# Reshaping a nanobody against a RelE/ParE family toxin

Our target was a type II toxin-antitoxin system RelE/ParE family toxin from Gemmataceae.

The target sequence: MAPERTIHKSEVATADLTELADHFLERAGPAVALRFLDAAEHAFEQLVAMPRIGAVLGLDELPYEDIRRWQIDGFGRLMILYREVADGVEVIRVLHAARDIPAVLRTVPA

The starting nanobody, numbered sequentially along the chain: QVQLQESGGGLVQAGGSLRLSCTYSGQISSILGLGWFRQAPGKERETVATIVTSDGSTQYADAVKGRFTISRDNAKDTVYLEMNSLKPEDTAVYYCASLVLISGNRAEFNWGQGTQVTVSS

In silico complex, binder last:
Amino acid sequence: MAPERTIHKSEVATADLTELADHFLERAGPAVALRFLDAAEHAFEQLVAMPRIGAVLGLDELPYEDIRRWQIDGFGRLMILYREVADGVEVIRVLHAARDIPAVLRTVPA
Amino acid sequence: QVQLQESGGGLVQAGGSLRLSCTYSGQISSILGLGWFRQAPGKERETVATIVTSDGSTQYADAVKGRFTISRDNAKDTVYLEMNSLKPEDTAVYYCASLVLISGNRAEFNWGQGTQVTVSS
Repeated sequence: MAPERTIHKSEVATADLTELADHFLERAGPAVALRFLDAAEHAFEQLVAMPRIGAVLGLDELPYEDIRRWQIDGFGRLMILYREVADGVEVIRVLHAARDIPAVLRTVPA
Repeated sequence: QVQLQESGGGLVQAGGSLRLSCTYSGQISSILGLGWFRQAPGKERETVATIVTSDGSTQYADAVKGRFTISRDNAKDTVYLEMNSLKPEDTAVYYCASLVLISGNRAEFNWGQGTQVTVSS
């Protein structure tokens, strides 16, 4: 009996999380870094429970029309880019909302 | 604040049908999504079906696809779960839940009290 709802993180998304956690550790200390990791985990749990809750990005120029965004509680400048997949969700990136999203997505393998 | 009230549970024979209802009230504009979840004895609670308020998108667990339908009646502030072709494996407490925006970037699940569905063979 396999759980059919899984959070999949791309290699780039895993690197994003590590880089953000290191950033918060260096700039704000271990308490903030741990809070970020906990908040990210809770956001992933929300997405697994309701995969279509995030707003569709609406990128008309790319084959990424099914990519959605979601926020991390308490870290409102960060967003999760993800898509629904057959057995859950795939986290594509975790990044600052000011980034050039189309440019960032072109660097992620399809 | 959002209040949820489930109804429609009961005992039904395998192959039968039930319709669950969940009426929501309060700060309805804060609801981002609605859904039905279930928990069988000794198991973790699992997603059954969800509907997103912004675009009406639905999603179903594989185990219920083709048999269950989630729908929403905005005039009655009610979300439904139509359950057909019920199996003993569907026996569980069914919970209505809403994902509610609490502050600008914080969302939280709000849960109903649950309604028992028992499917006998």

Every structure and binding outcome here was predicted by computer, and none was measured.

## 1. Thr50Arg and Gly104Tyr

The binder's Thr50, in CDR2, rested against target Met50, while Gly104, in CDR3, only grazed target Gln71. With the starting design as the baseline, Thr50Arg plus Gly104Tyr lowered predicted affinity. No reliable pose emerged. Arginine may have been too bulky beside Met50, though either substitution could have been responsible. The starting design remained the parent.

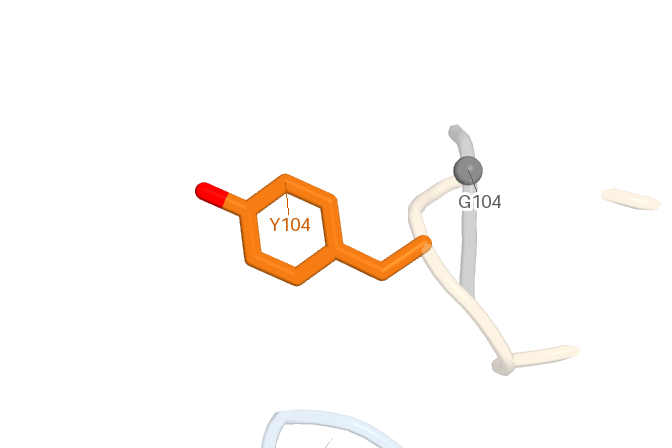
Gly104Tyr overlaid on the parent's pose, with the old residue gray and the new orange; target residues, blue in other close-ups, were too distant to draw. Each close-up shows one of several predicted models, with close polar atoms joined by dashes; the description keeps to bonds found in a majority of the models.

## 2. Leu34Phe and Gln59Phe

In CDR1, Leu34 brushed target Met50; in CDR2, Gln59 lay against target Pro51. Following Leu34Phe and Gln59Phe, the target was predicted to be bound better than by the parent.

Phe34 still only brushed Met50, but Phe59 reached target Arg5, Pro51, Arg52 and Glu84. That broader aromatic packing plausibly outweighed losses elsewhere: binder Leu32 left target Ile53 and Trp70, and binder Ser57 left target Arg52. Neither substitution was tested alone, and both were carried forward.

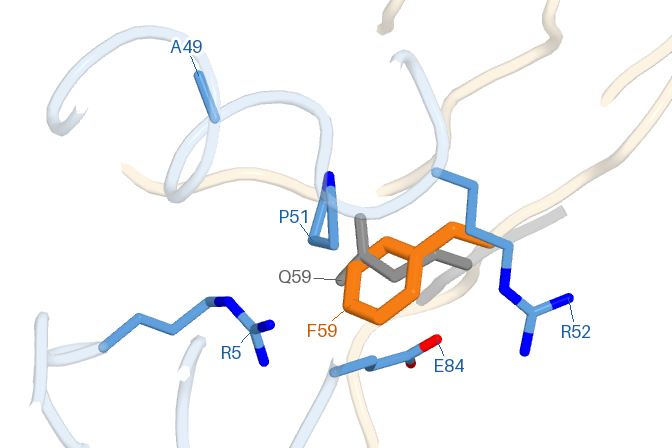
Gln59Phe with target Arg5, Ala49, Pro51, Arg52 and Glu84.

## 3. Ala97Ser and Glu108Arg

Over in CDR3, Ala97 skimmed target Met50, and Glu108 sat near the similarly charged target Asp73. For Ala97Ser with Glu108Arg, predicted binding deteriorated sharply relative to the parent. The variant could not be placed with confidence. You might have expected the charge reversal to help, and the contacts did not explain the loss.

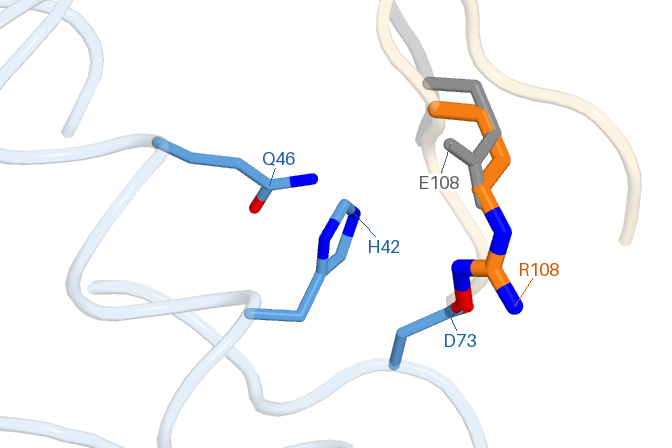
Glu108Arg with target His42, Gln46 and Asp73.

## 4. Val52Gly and Ala107Pro

Val52, in CDR2, leaned on target Arg52 and Ile53, and the backbone of Ala107, in CDR3, hydrogen-bonded to target Gln46 and Asp73. So here was the deal with the Val52Gly and Ala107Pro variant: it was predicted to bind far worse. Its pose was uncertain. Glycine removes a packing side chain and proline removes the backbone amide hydrogen, so either could have hurt.

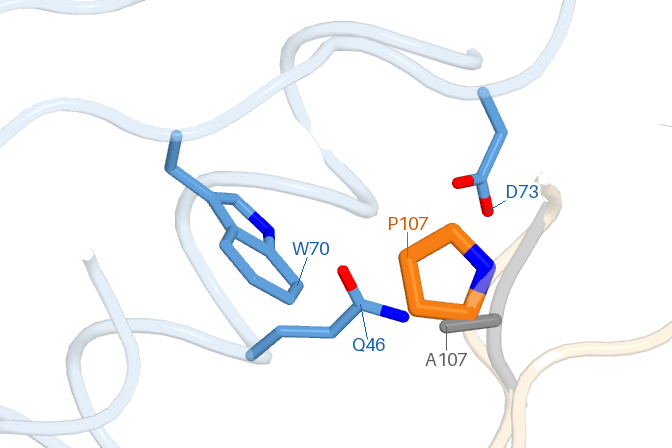
Ala107Pro overlaid on the parent's pose, with target Gln46, Trp70 and Asp73.

## 5. Asn105Ser and Glu108Tyr

The binder's Asn105 lightly touched the target loop from Gln71 to Gly76, and its Glu108 remained near target Asp73. The modeling suggested that Asn105Ser with Glu108Tyr greatly loosened binding versus the parent. No convincing complex formed. Removing the apparent charge repulsion again brought no net benefit; perhaps one of these residues helped shape CDR3.

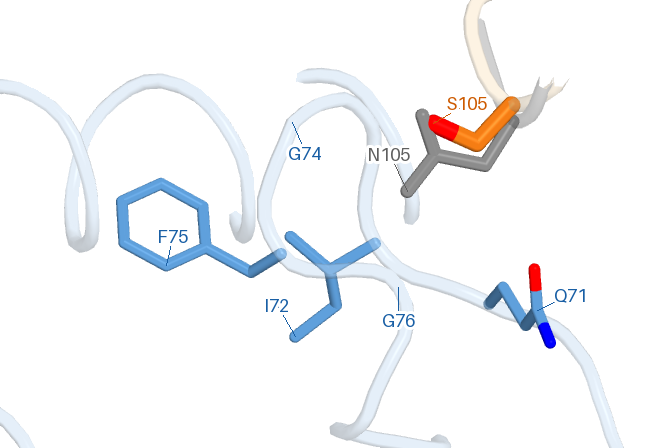
Asn105Ser with target Gln71, Ile72, Gly74, Phe75 and Gly76.

## 6. Phe59Gln and Asn105Gly

Binder Phe59 covered target Arg5, Pro51, Arg52 and Glu84, while binder Asn105 skirted the target loop around Gly74. Phe59Gln with Asn105Gly on this target: a probable impairment, and a large one. There was no trustworthy pose. Restoring glutamine presumably gave up the aromatic packing, but glycine may also have made CDR3 too flexible.

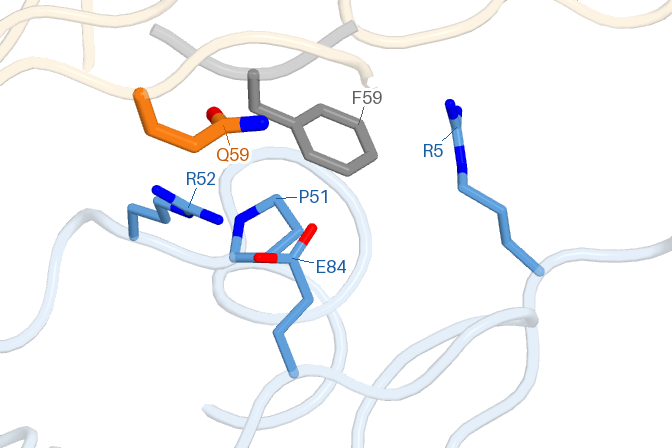
Phe59Gln with target Arg5, Pro51, Arg52 and Glu84.

## 7. Leu99Val and Phe109Leu

In CDR3, Leu99 nestled against target Met50, Ile53 and Trp70, and Phe109 against target Gln46, Ala49 and Met50. With the parent as the baseline, Leu99Val plus Phe109Leu lowered predicted affinity steeply. The binding geometry was unresolved. Both replacements were still hydrophobic but smaller, and probably left this largely nonpolar patch poorly covered.

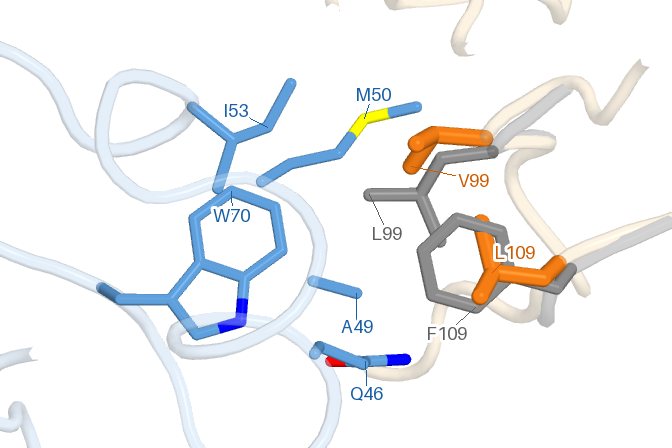
Leu99Val and Phe109Leu overlaid on the parent's pose, with target Gln46, Ala49, Met50, Ile53 and Trp70.

## 8. Gly104Asp and Arg106Met

Binder Gly104 now had no consistent partner, and binder Arg106 lay against target Asp73, its salt-bridge partner in the starting design. Following Gly104Asp and Arg106Met, the target was expected to be bound better than by the parent.

Met106 kept the packing on Asp73, and Asp104 found no stable contact, so the contacts left the gain unexplained. A positive charge at position 106 was apparently dispensable. This variant became the parent.

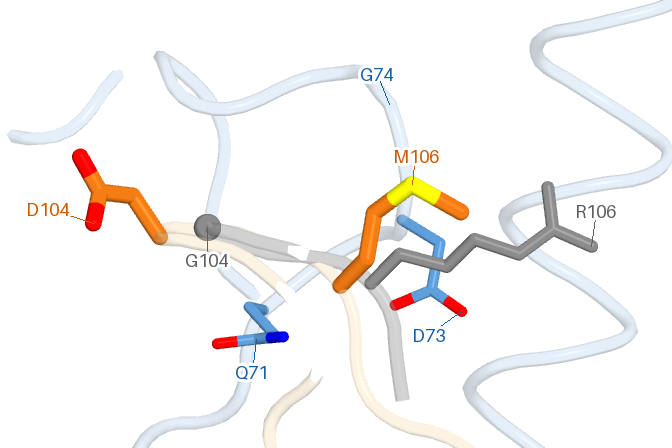
Arg106Met and Gly104Asp with target Gln71, Asp73 and Gly74.

## 9. Ser57Leu

In this parent, Ser57 of CDR2 was back against target Arg52. For Ser57Leu, computed binding deteriorated severely relative to the parent. No dependable pose was found. Leucine may have been too large or too greasy for a spot beside that arginine.

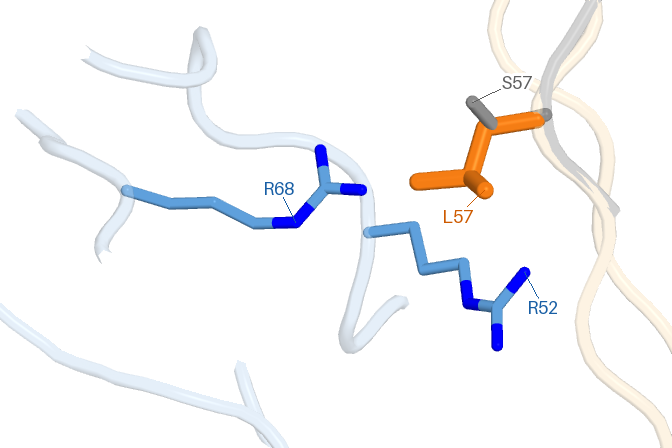
Ser57Leu overlaid on the parent's pose, with target Arg52 and Arg68.

## 10. Thr50Gly

Recall that binder Thr50 sat on target Met50. Here was the story with Thr50Gly: it was predicted to bind much worse. The variant had no well-defined placement. Removing the side chain likely left a gap. Since the arginine variant had also lost ground, a modest size may suit this position.

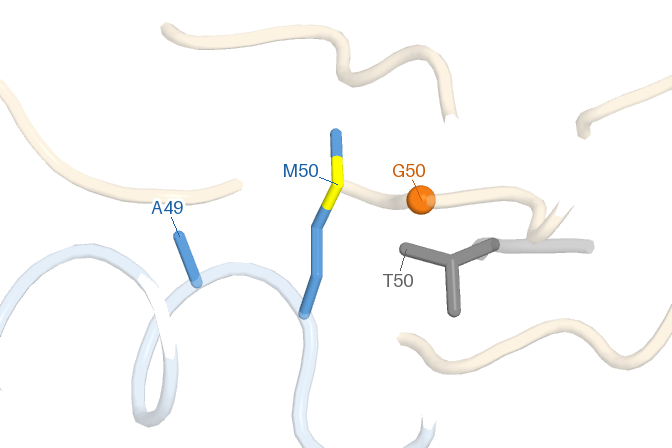
Thr50Gly with target Ala49 and Met50.

## 11. Asn105Lys

By now, binder Asn105 made a backbone hydrogen bond to target Gln71 and rested on target Gly76. The modeled complex suggested that Asn105Lys loosened binding considerably versus the parent. Lys105 still met Gly76, but the hydrogen bond was gone. The long, charged side chain may have shifted the backbone out of position.

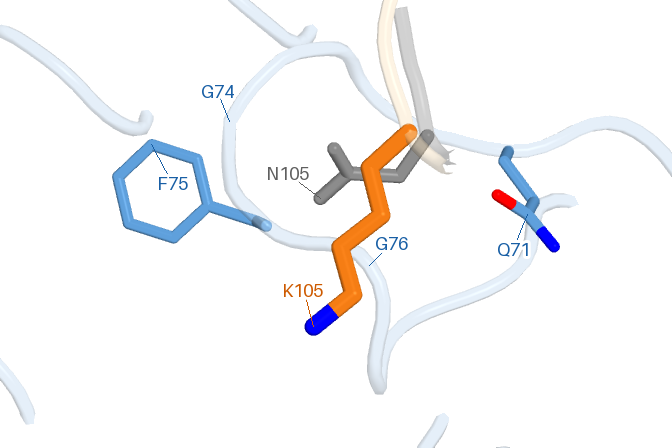
Asn105Lys with target Gln71, Gly74, Phe75 and Gly76.

## 12. Phe109Leu

Binder Phe109, in contact with target Gln46, Ala49 and Met50, was next changed by itself. Phe109Leu on this target: probably a major impairment. No credible pose remained. This substitution was damaging even without Leu99Val, which suggested that leucine could not replace the ring's broad surface.

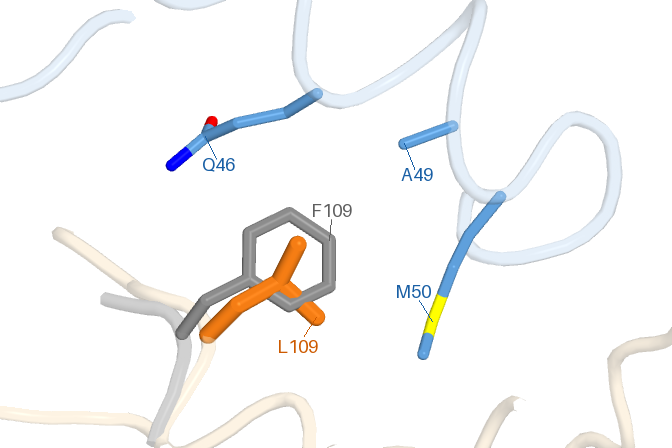
Phe109Leu overlaid on the parent's pose, with target Gln46, Ala49 and Met50.

## 13. Ala107Pro

Binder Ala107 touched target Trp70, and its backbone hydrogen-bonded to target Gln46 and Asp73. Against the parent as baseline, Ala107Pro alone greatly lowered predicted affinity. The pose was again uncertain. Proline cannot donate a backbone hydrogen bond and restricts loop shape, which likely disrupted this anchor.

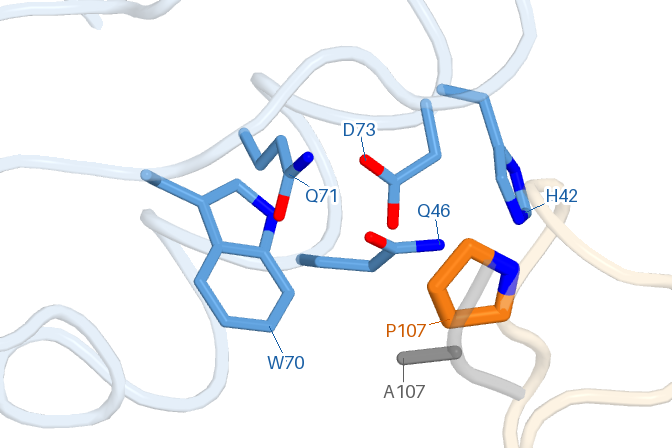
Ala107Pro with target His42, Gln46, Trp70, Gln71 and Asp73.

## 14. Val52Leu and Asn105Gly

Binder Val52 pressed on target Arg52 and Ile53, and binder Asn105 engaged target Gln71 and Gly76. Following Val52Leu and Asn105Gly, the target was predicted to be bound far worse than by the parent. No firm pose was available to inspect. Leucine may have crowded its site, or glycine slackened CDR3; the effects could not be separated.

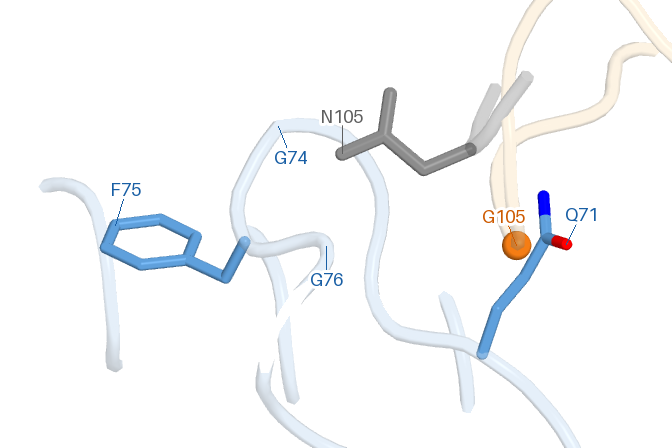
Asn105Gly overlaid on the parent's pose, with target Gln71, Gly74, Phe75 and Gly76.

## 15. Ala107Thr

Binder Ala107, remember, lay on target Trp70 and bonded to target Gln46 and Asp73 through its backbone alone. For Ala107Thr, predicted binding improved relative to the parent.

Thr107 hydrogen-bonded to Gln46 and Asp73 through its side chain, keeping the Trp70 packing and the backbone bond to Asp73. Binder Asn105 also gained a backbone-to-backbone hydrogen bond with target Gly74. Threonine's hydroxyl and methyl seemed to suit this mixed polar and aromatic site, and the substitution was kept.

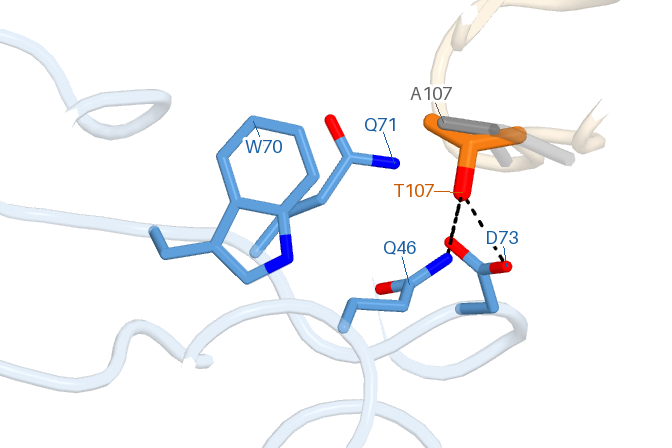
Ala107Thr with target Gln46, Trp70, Gln71 and Asp73.

## 16. Thr107Ser

Thr107Ser removed the methyl from the binder residue that bonded to target Gln46 and Asp73 and leaned on target Trp70. So here was the deal with this variant: it was predicted to bind worse.

Ser107 kept a side-chain hydrogen bond to Gln46 and made backbone bonds to Gln46 and Asp73, but lost the Trp70 packing and the side-chain bond to Asp73. A new contact between binder Phe37 and target Met50 did not compensate. The methyl probably both supplied packing and oriented the hydroxyl.

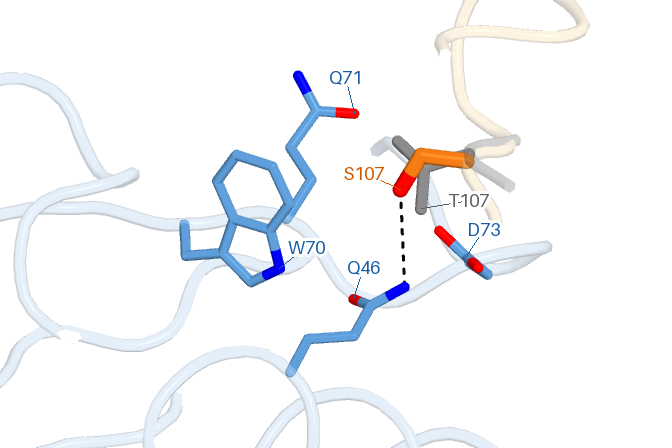
Thr107Ser with target Gln46, Trp70, Gln71 and Asp73.

## What this target wants from a binder

The best design was variant 15, carrying Leu34Phe, Gln59Phe, Gly104Asp, Arg106Met and Ala107Thr. It was predicted to bind far better than the start, with moderate confidence in the modeled interface.

Its sequence: QVQLQESGGGLVQAGGSLRLSCTYSGQISSILGFGWFRQAPGKERETVATIVTSDGSTFYADAVKGRFTISRDNAKDTVYLEMNSLKPEDTAVYYCASLVLISDNMTEFNWGQGTQVTVSS

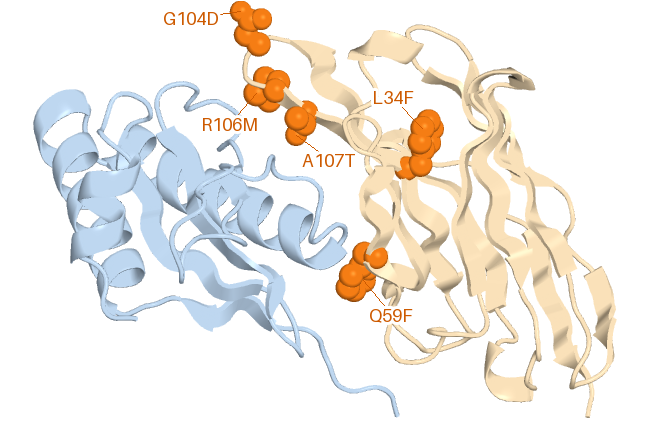
The whole final complex, with the target pale blue, the binder pale orange and side chains that differ from the start as orange spheres.

So what should you take away? The predictions favored close packing over target Ala49, Met50, Ile53 and Trp70, supplied by binder Leu32, Phe37, Thr50, Val52, Leu99 and Phe109. They preferred the ring at binder position 109, and threonine at 107, where it could pack and hydrogen-bond at once. They also favored keeping binder Asn105 along the target's Gln71 to Gly76 loop, and a small Ser57 beside target Arg52. An aromatic at binder position 59 and methionine at 106 were favored too, though each only as part of a pair.

On the binder, the predictions argued against glycine at 50, leucine at 57 or 109, lysine at 105, and proline or serine at 107. Both variants replacing binder Glu108 also fared badly, each with a second substitution, so be wary of assuming that a nearby like charge needs fixing.